Mutating an antibody Fv against a Kineococcus BON domain-containing protein

The target is a BON domain-containing protein from Kineococcus: MEPLIVQRLRDAAEDRRVDPDRTADVTLHLIGGRSLTGSVLAVEDGAAYLDLTGVPTVVDLTTIVAAD

The starting Fv, numbered sequentially along its heavy (H:) and light (L:) chains, with target residues left unprefixed: VH: EVQLQQSGAELVKPGASVKLSCTASGFTITTFSMHWVKQRPEQGLEWIGRIYPDSGNIKYDPKFQGKATITADTSSNTAYLQLSSLTSEDTAVYYCARGLFMDYWGQGTTLTVSS VL: DIVLTQSQKFMSTSVGDRVSVTCKASQNVGGWLAWYQQKPGQSPKALIYSATNRHSGVPDRFTGSGSGTDFTLTISNVQSEDLAEYFCQQLYSDPSTFGGGTKLEIK

Modelled complex:
Amino acid sequence: MEPLIVQRLRDAAEDRRVDPDRTADVTLHLIGGRSLTGSVLAVEDGAAYLDLTGVPTVVDLTTIVAAD
Amino acid sequence: EVQLQQSGAELVKPGASVKLSCTASGFTITTFSMHWVKQRPEQGLEWIGRIYPDSGNIKYDPKFQGKATITADTSSNTAYLQLSSLTSEDTAVYYCARGLFMDYWGQGTTLTVSS
Amino acid sequence: DIVLTQSQKFMSTSVGDRVSVTCKASQNVGGWLAWYQQKPGQSPKALIYSATNRHSGVPDRFTGSGSGTDFTLTISNVQSEDLAEYFCQQLYSDPSTFGGGTKLEIK
Repeated sequence: MEPLIVQRLRDAAEDRRVDPDRTADVTLHLIGGRSLTGSVLAVEDGAAYLDLTGVPTVVDLTTIVAAD
Repeated sequence: EVQLQQSGAELVKPGASVKLSCTASGFTITTFSMHWVKQRPEQGLEWIGRIYPDSGNIKYDPKFQGKATITADTSSNTAYLQLSSLTSEDTAVYYCARGLFMDYWGQGTTLTVSS
Repeated sequence: DIVLTQSQKFMSTSVGDRVSVTCKASQNVGGWLAWYQQKPGQSPKALIYSATNRHSGVPDRFTGSGSGTDFTLTISNVQSEDLAEYFCQQLYSDPSTFGGGTKLEIK
């Protein structure tokens, strides 16, 4: 949705690719008030691919209202 | 319909280089990562690396560092794999595949390195 | 590198049977595991993503299960067209790696 959110997630995925041991998790705040915290593996196909403690989670970029 | 069309078979001599192509239709390669995979009967499937064509970010398996060069041309919707200093160990079928989950694969390109 | 071991190199079965192909990862990969089918003379075809989810168009007789280090592809009601080699792949960390494959033979 917001260009800055997408860029932040792409930067997080890039950071993981460069140094996975030192990459911080991100927290996604979603439409409807839910939040998800995990490491970003990829941003492609209109989605963010998160690892939530081993659980593959695909998040539609349009549902993300904030990222920390 | 999503399709990955790879270039034709190659017969080359040791020491040469070759550039294989993978042209996408039904999607734009800037929306996915693009991957290359080597297959030999005795060694199975080996991931060579991937490119994110939108950023130009590339990652290789260390085993292919210096052997393989992955590029993309967004204007032709095509990913490339260049292999250098060819030896008989490079004789294989090479596949391209799209995305983290490799949901679509090209038909493969057979490379034969023979003197 | 994360090593994926498919301990059964060859399996033989009959039409209508149920067969399980196993894949063991050398370290925890969570659910970041995929399964592929490669029929003779063809390129690999994606079957399962995220350990348990079928790709579109894949028959529901193909079922993925497991997480962490132990994974199974189960084929129920085996059909003659299921003659193929089956590979697992981990997507958890680079370099991505594949299992050695399991060749399924149909009597």

All structures and effects on binding described here come from computational prediction, not from experiment.

We begin with H:F32R/L:G31E, and the predicted verdict is an impaired binder. In CDR-H1, arginine lies against D45 as the phenylalanine did and adds a salt bridge. In CDR-L1, glutamate keeps the backbone hydrogen bond with G54 and reaches V55 and P56. However, H:S33 loses its backbone bond to E44 and L:W32 comes off Y49, which may outweigh the local gains. We keep the starting design.

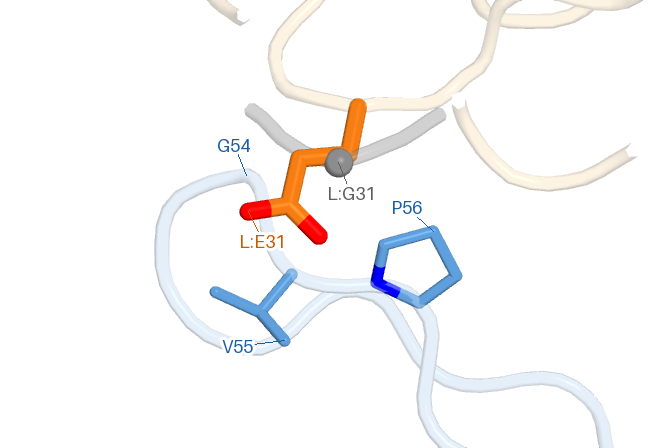
L:G31E beside G54, V55 and P56, with the old side chain in gray, the new one in orange and the target residues in blue. The close-ups each come from a single predicted structure, whose polar contacts are dashed; some don't hold up in repeat predictions, and the text doesn't count them.

Next is H:S33A, which honestly looks like a wash in the prediction. This CDR-H1 serine bonds to E44 through both backbone and hydroxyl, and alanine keeps only the backbone bond. The neighbours readjust: H:S55 finds E14 and H:F32 meets E44, while H:T31 lets go of D45 and H:D54 of R10. These exchanges seem to cancel, and the serine stays.

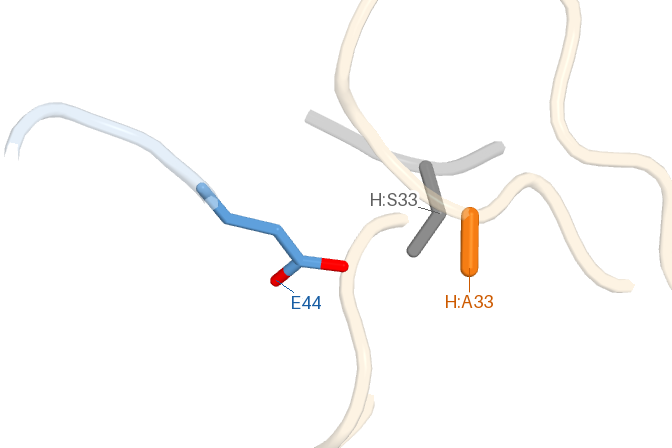
H:S33A next to target E44.

Relative to the starting design, H:L100F/H:F101L is predicted to bind better. Both CDR-H3 residues rest on Y49 before and after the swap, and the backbone bond from H:100 to E44 survives. What is new is that H:F100 also covers L41 and A42. An aromatic ring there plausibly buries more of this nonpolar strand surface, though the step cannot separate the two mutations. Both are carried forward.

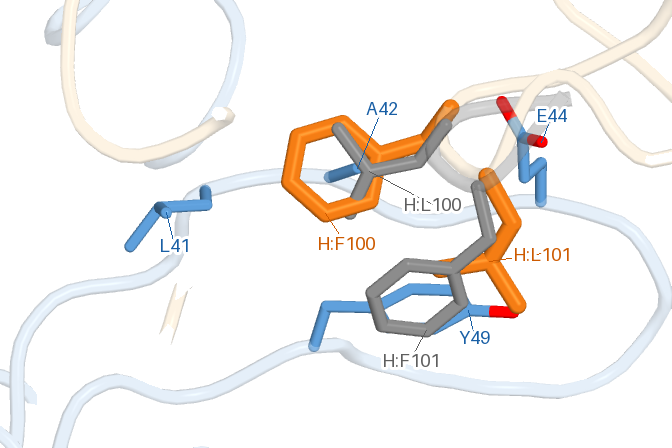
H:L100F/H:F101L with target L41, A42, E44 and Y49.

On that background comes H:N57E, in CDR-H2, and it is computed to stabilize binding. The asparagine hydrogen-bonded to E14. Glutamate instead lies against E14 and forms a salt bridge with R17, about a helical turn along. Pairing with the arginine apparently more than pays for bringing two acids together. This becomes the best design so far.

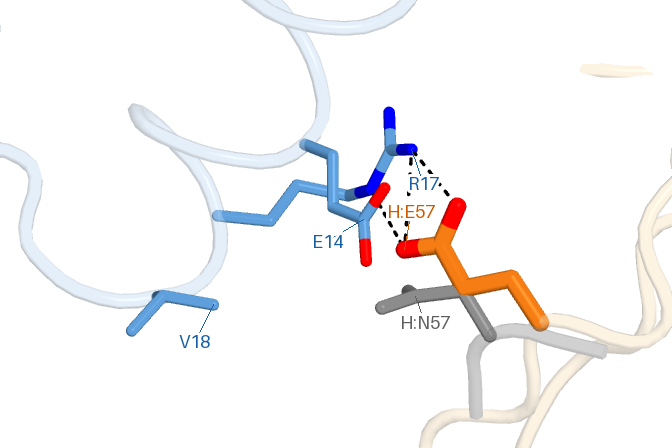
H:N57E with target E14, R17 and V18.

The predicted outcome for H:K59Q/L:W32R, against the best design so far, is a large loss. H:K59 in CDR-H2 only grazed R17, whereas L:W32 in CDR-L1 spread over L41, Y49, L50, D51 and P56 and hydrogen-bonded to D51. The mutant cannot be placed reliably, so there are no new contacts to read. I suspect the missing indole, whose broad face a flexible, charged arginine would struggle to replace. Neither mutation is kept.

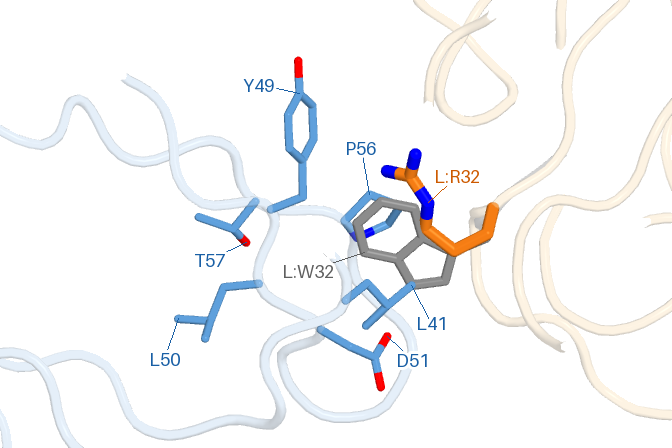
L:W32R laid onto the earlier design's pose, among target L41, Y49, L50, D51, P56 and T57.

For H:R50E/L:G30Q, the modelled verdict is a badly impaired binder. Reversing the charge in CDR-H2 removes a likely repulsion from R17, but the glutamate hardly reaches that arginine and makes no salt bridge. In CDR-L1, glutamine presses on D51 and G54, where glycine only brushed G54. Meanwhile the bonds from L:G31 to G54 and from L:W32 to D51 disappear, so the added bulk may unseat this loop. The pair is dropped.

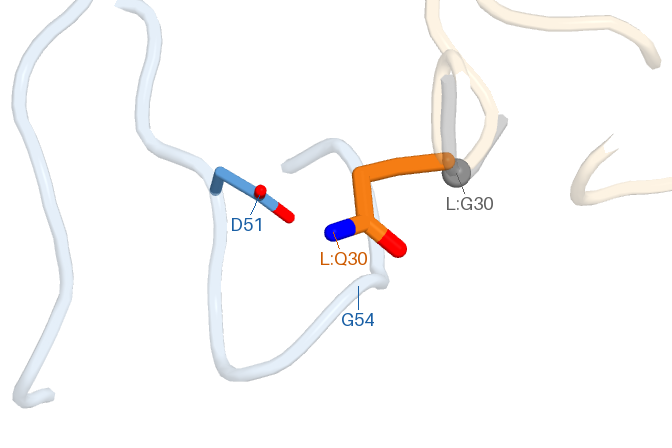
L:G30Q beside target D51 and G54.

The L:G31N/L:Y92E mutant frankly looks like a long way backward in predicted binding. Asparagine replaces the backbone-to-backbone bond to G54 with one from its side chain and touches P56. In CDR-L3, glutamate trades a backbone bond to R16 for a salt bridge. Each sounds reasonable, but the whole Fv shifts, H:S33 loses its hold on E44, and H:E57 leaves E14. New contacts, including a bridge from H:R50 to E14, evidently do not compensate, and we keep neither mutation.

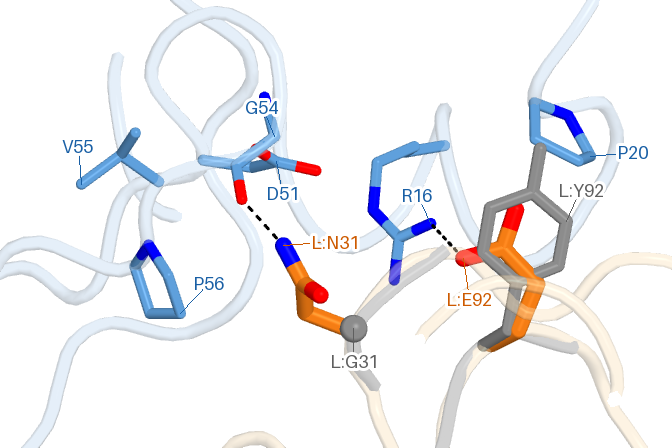
L:G31N/L:Y92E, with the old binder laid onto the new pose, near target R16, P20, D51, G54, V55 and P56.

Relative to the best design so far, H:F32E/L:S50N is expected to bind worse. The CDR-L2 asparagine sits on P56 much as serine did. H:E32 still lies on D45, but now puts a carboxylate close to both E44 and D45. That repulsion is the likeliest cost, even though H:Y52 gains a hydrogen bond and packing with E44. The pair is set aside.

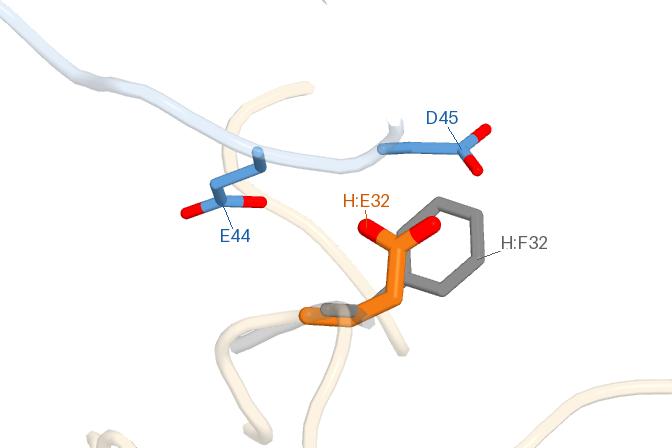
H:F32E beside target E44 and D45.

The next change, L:W32I/L:D94W, is computed to be strongly destabilizing for binding. Of the broad patch under L:W32, isoleucine retains only L41. The new CDR-L3 tryptophan packs against and hydrogen-bonds with E14 and R17, where aspartate merely skimmed R17. The pose moves, and H:R50, H:Y52 and H:F100 also pick up helical contacts. My reading is that extra grip there cannot replace the hold on the strands. Both mutations are discarded.

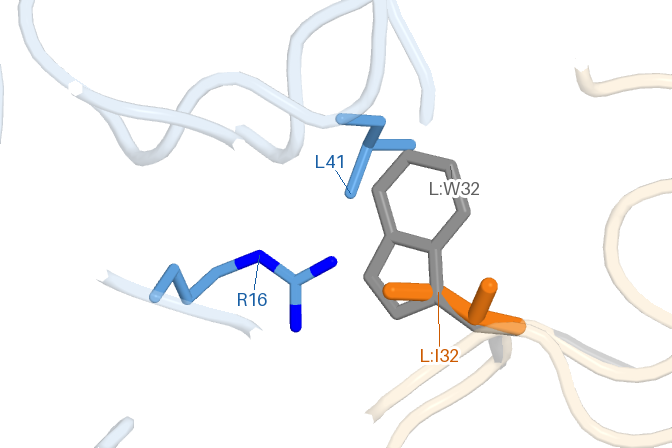
L:W32I, with the old binder laid onto the new pose, near target R16 and L41.

The modelled outcome for H:Y52F/L:Y92H, compared with the best design so far, is a large loss. Phenylalanine in CDR-H2 still leans on R17, and histidine in CDR-L3 keeps the backbone bond to R16. The contacts do not explain this result, nor can we tell which mutation is responsible. Both tyrosines stay.

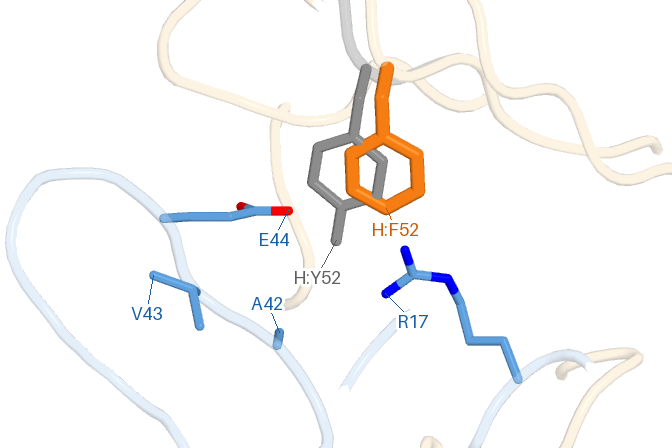
H:Y52F with target R17, A42, V43 and E44.

For H:T31I/H:L101Q, the prediction is an equivalent binder. H:31 in CDR-H1 bonds to D45 backbone to backbone, which isoleucine does as readily as threonine, and glutamine rests on Y49 as leucine did. The salt bridge from H:D54 to R10 goes without evident net cost. Neither mutated position seems very particular about its side chain, but the changes are not adopted.

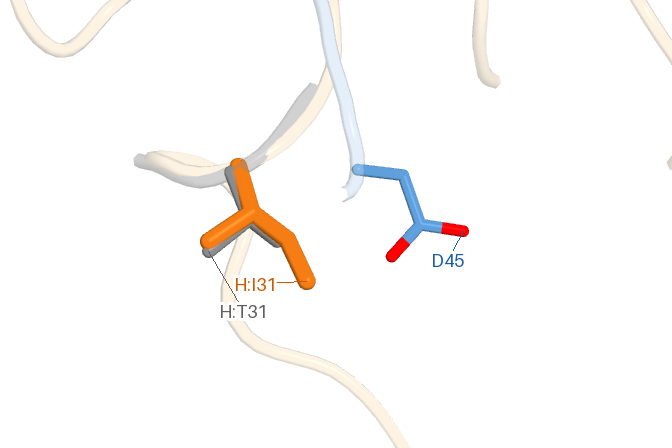
H:T31I next to target D45.

The H:D54E/L:P95L mutant does look like an improvement in the model. The longer CDR-H2 acid gives up the salt bridge and only just reaches R10, while L:95 in CDR-L3 has no consistent target contact as either proline or leucine. The new contacts appear at H:Y52, which now hydrogen-bonds to R17 and E44 and packs against E44. Perhaps the loops settle in a way that seats this tyrosine better, though either mutation could be the cause. Both join the best design so far.

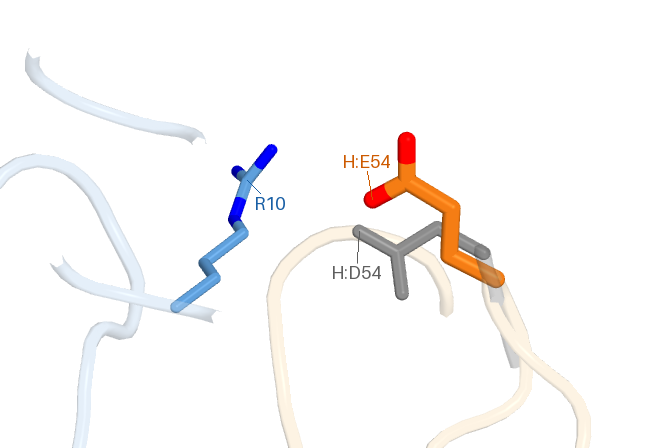
H:D54E near target R10.

Relative to that design, L:L33I/L:L91A is predicted to bind about the same. L:33 in CDR-L1 makes no lasting contact with the target either way, and L:91 in CDR-L3 only brushes target L41, whether leucine or alanine. These side chains seem to contribute little directly to the interface. We retain the leucines.

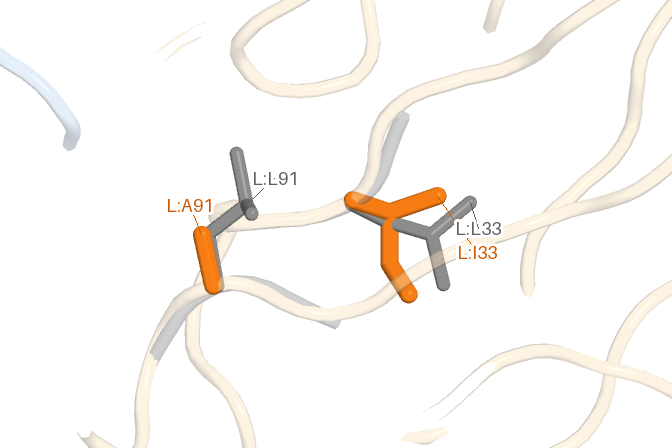
L:L33I/L:L91A, with no target residue close enough to be drawn.

Then comes H:F100Y alone, which the model finds destabilizing for binding. Tyrosine keeps the packing on L41, A42 and Y49 and the backbone bond to E44, but H:Y52 loses its hydrogen bond to E44. The only chemical difference is a hydroxyl, which may be awkward to bury here or may disturb the arrangement around E44. Phenylalanine stays.

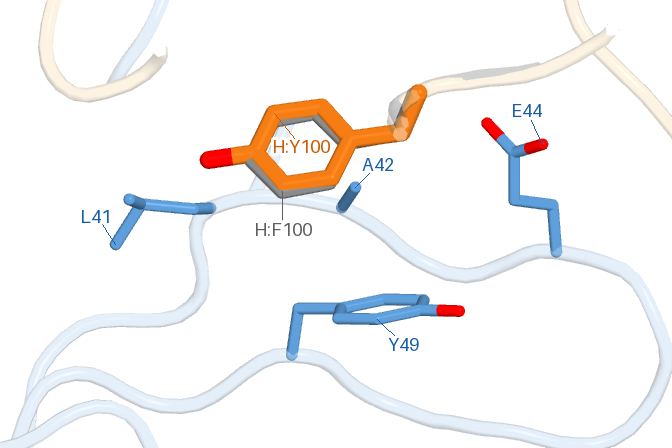
H:F100Y with target L41, A42, E44 and Y49.

The computed outcome for H:S33A/H:I58T, against the best design so far, is a wash. This time alanine scarcely contacts E44, and H:58 in CDR-H2 has no steady contact before or after. H:F32 gains packing on E44, while H:T31 loses its bond to D45 and H:Y52 its bonds to R17 and E44. That so much can go at no clear cost cautions against crediting the H:Y52 bonds alone for the earlier gain, or their loss for the H:F100Y result. The design is unchanged.

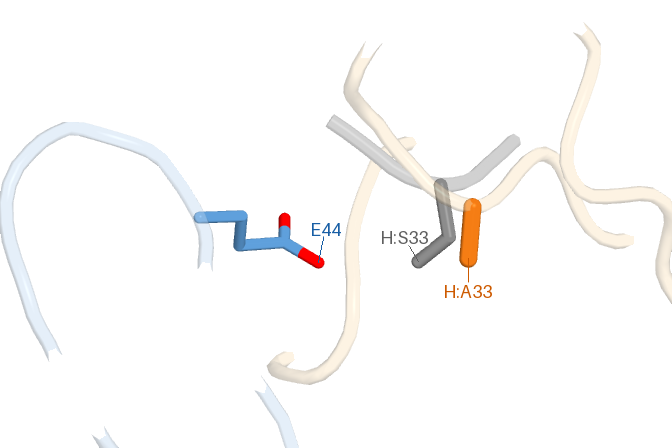
H:S33A beside target E44.

For H:F100R/L:W32F, the predicted verdict is a severely impaired binder. Both original rings lay on the patch around L41 and Y49, and the mutant has no trustworthy pose. Arginine would bring charge to a largely nonpolar spot, and phenylalanine is smaller than tryptophan and lacks the ring NH to bond with D51. Either or both could do the damage, and neither is kept.

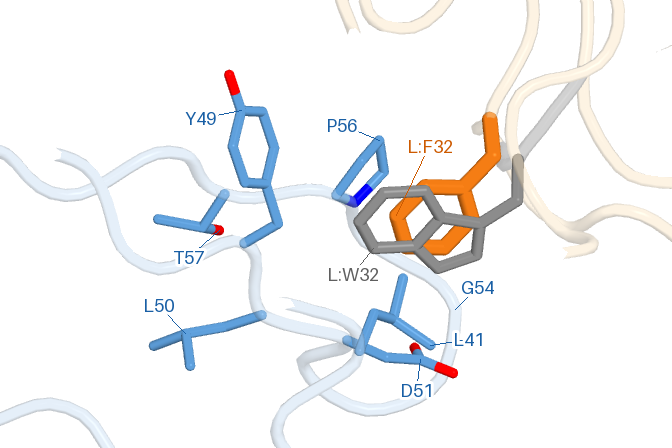
L:W32F with target L41, Y49, L50, D51, G54, P56 and T57.

Taken alone, L:L91A honestly looks like another wash in the prediction. Either side chain makes only glancing contact with target L41. This agrees with the earlier pairing with L:L33I and suggests that no large opposing effects were hidden there. The leucine remains.

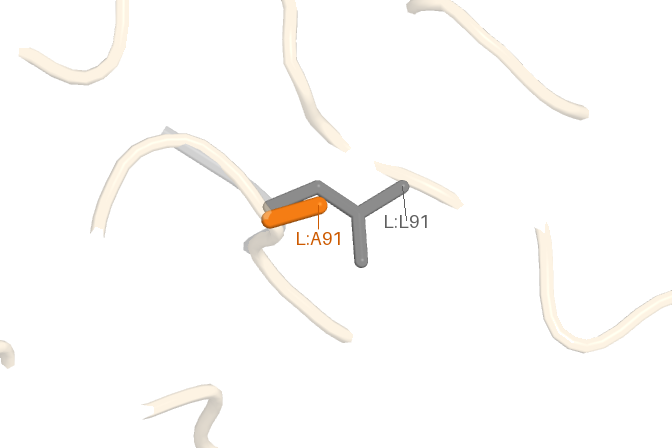
L:L91A, with no target residue near enough to be shown.

The change H:E54D/H:F100T is modelled as strongly destabilizing for binding. The restored aspartate stays at the fringe of R10 without recovering its salt bridge. Threonine keeps the backbone bond to E44 and adds a side-chain one, but gives up the packing on L41, A42 and Y49. H:S33 also loses its backbone bond to E44, and H:E57 its packing on E14. Since earlier designs tolerated H:D54, the missing ring is the likelier cause. The pair is rejected.

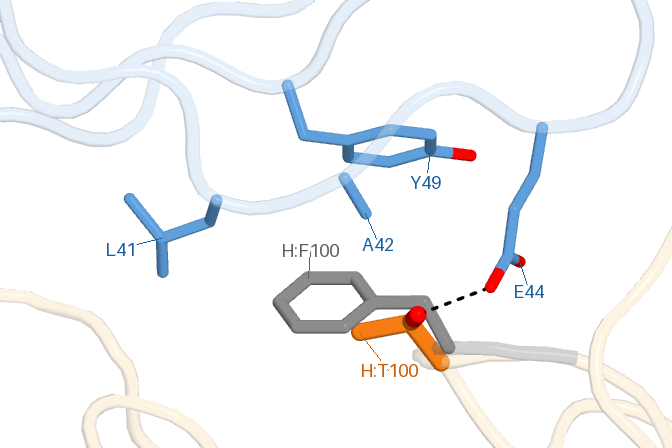
H:F100T with target L41, A42, E44 and Y49.

The best design overall carries H:D54E/H:N57E/H:L100F/H:F101L/L:P95L. It is predicted to bind far better than the start, with a confidently modelled interface.

Its sequence is: VH: EVQLQQSGAELVKPGASVKLSCTASGFTITTFSMHWVKQRPEQGLEWIGRIYPESGEIKYDPKFQGKATITADTSSNTAYLQLSSLTSEDTAVYYCARGFLMDYWGQGTTLTVSS VL: DIVLTQSQKFMSTSVGDRVSVTCKASQNVGGWLAWYQQKPGQSPKALIYSATNRHSGVPDRFTGSGSGTDFTLTISNVQSEDLAEYFCQQLYSDLSTFGGGTKLEIK

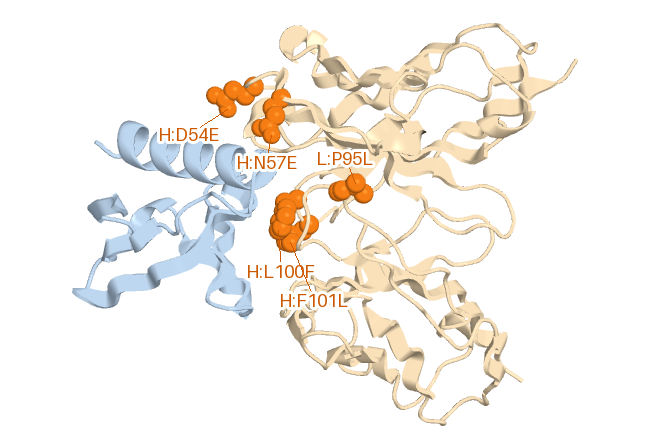
The final complex, with the target in pale blue, the binder in pale orange and the side chains that differ from the start as orange spheres.

What the predictions favor most is aromatic cover for the target's strands around L41 and Y49: tryptophan at L:32, which also bonds to D51, and phenylalanine at H:100. Every variant replacing the tryptophan fares far worse, although each carries a second mutation, and at H:100 even tyrosine is a loss. On the helical side, they favor glutamate at H:57 to pair with R17. They also favor H:E54 and L:L95 taken together, and support keeping H:R50, the tyrosines at H:52 and L:92, phenylalanine at H:32, and the glycines at L:30 and L:31 beside the G54 loop, though all that evidence comes from paired mutations. H:31, H:33, H:58, H:101, L:33 and L:91 tolerate the substitutions tried.

The predictions argue against shrinking or charging the central aromatics, adding bulk at those glycines, or placing an acid beside E44 and D45. They also argue against judging a mutation by its new salt bridge or hydrogen bond alone: on this target, such additions appear to help only when the existing packing and pose survive.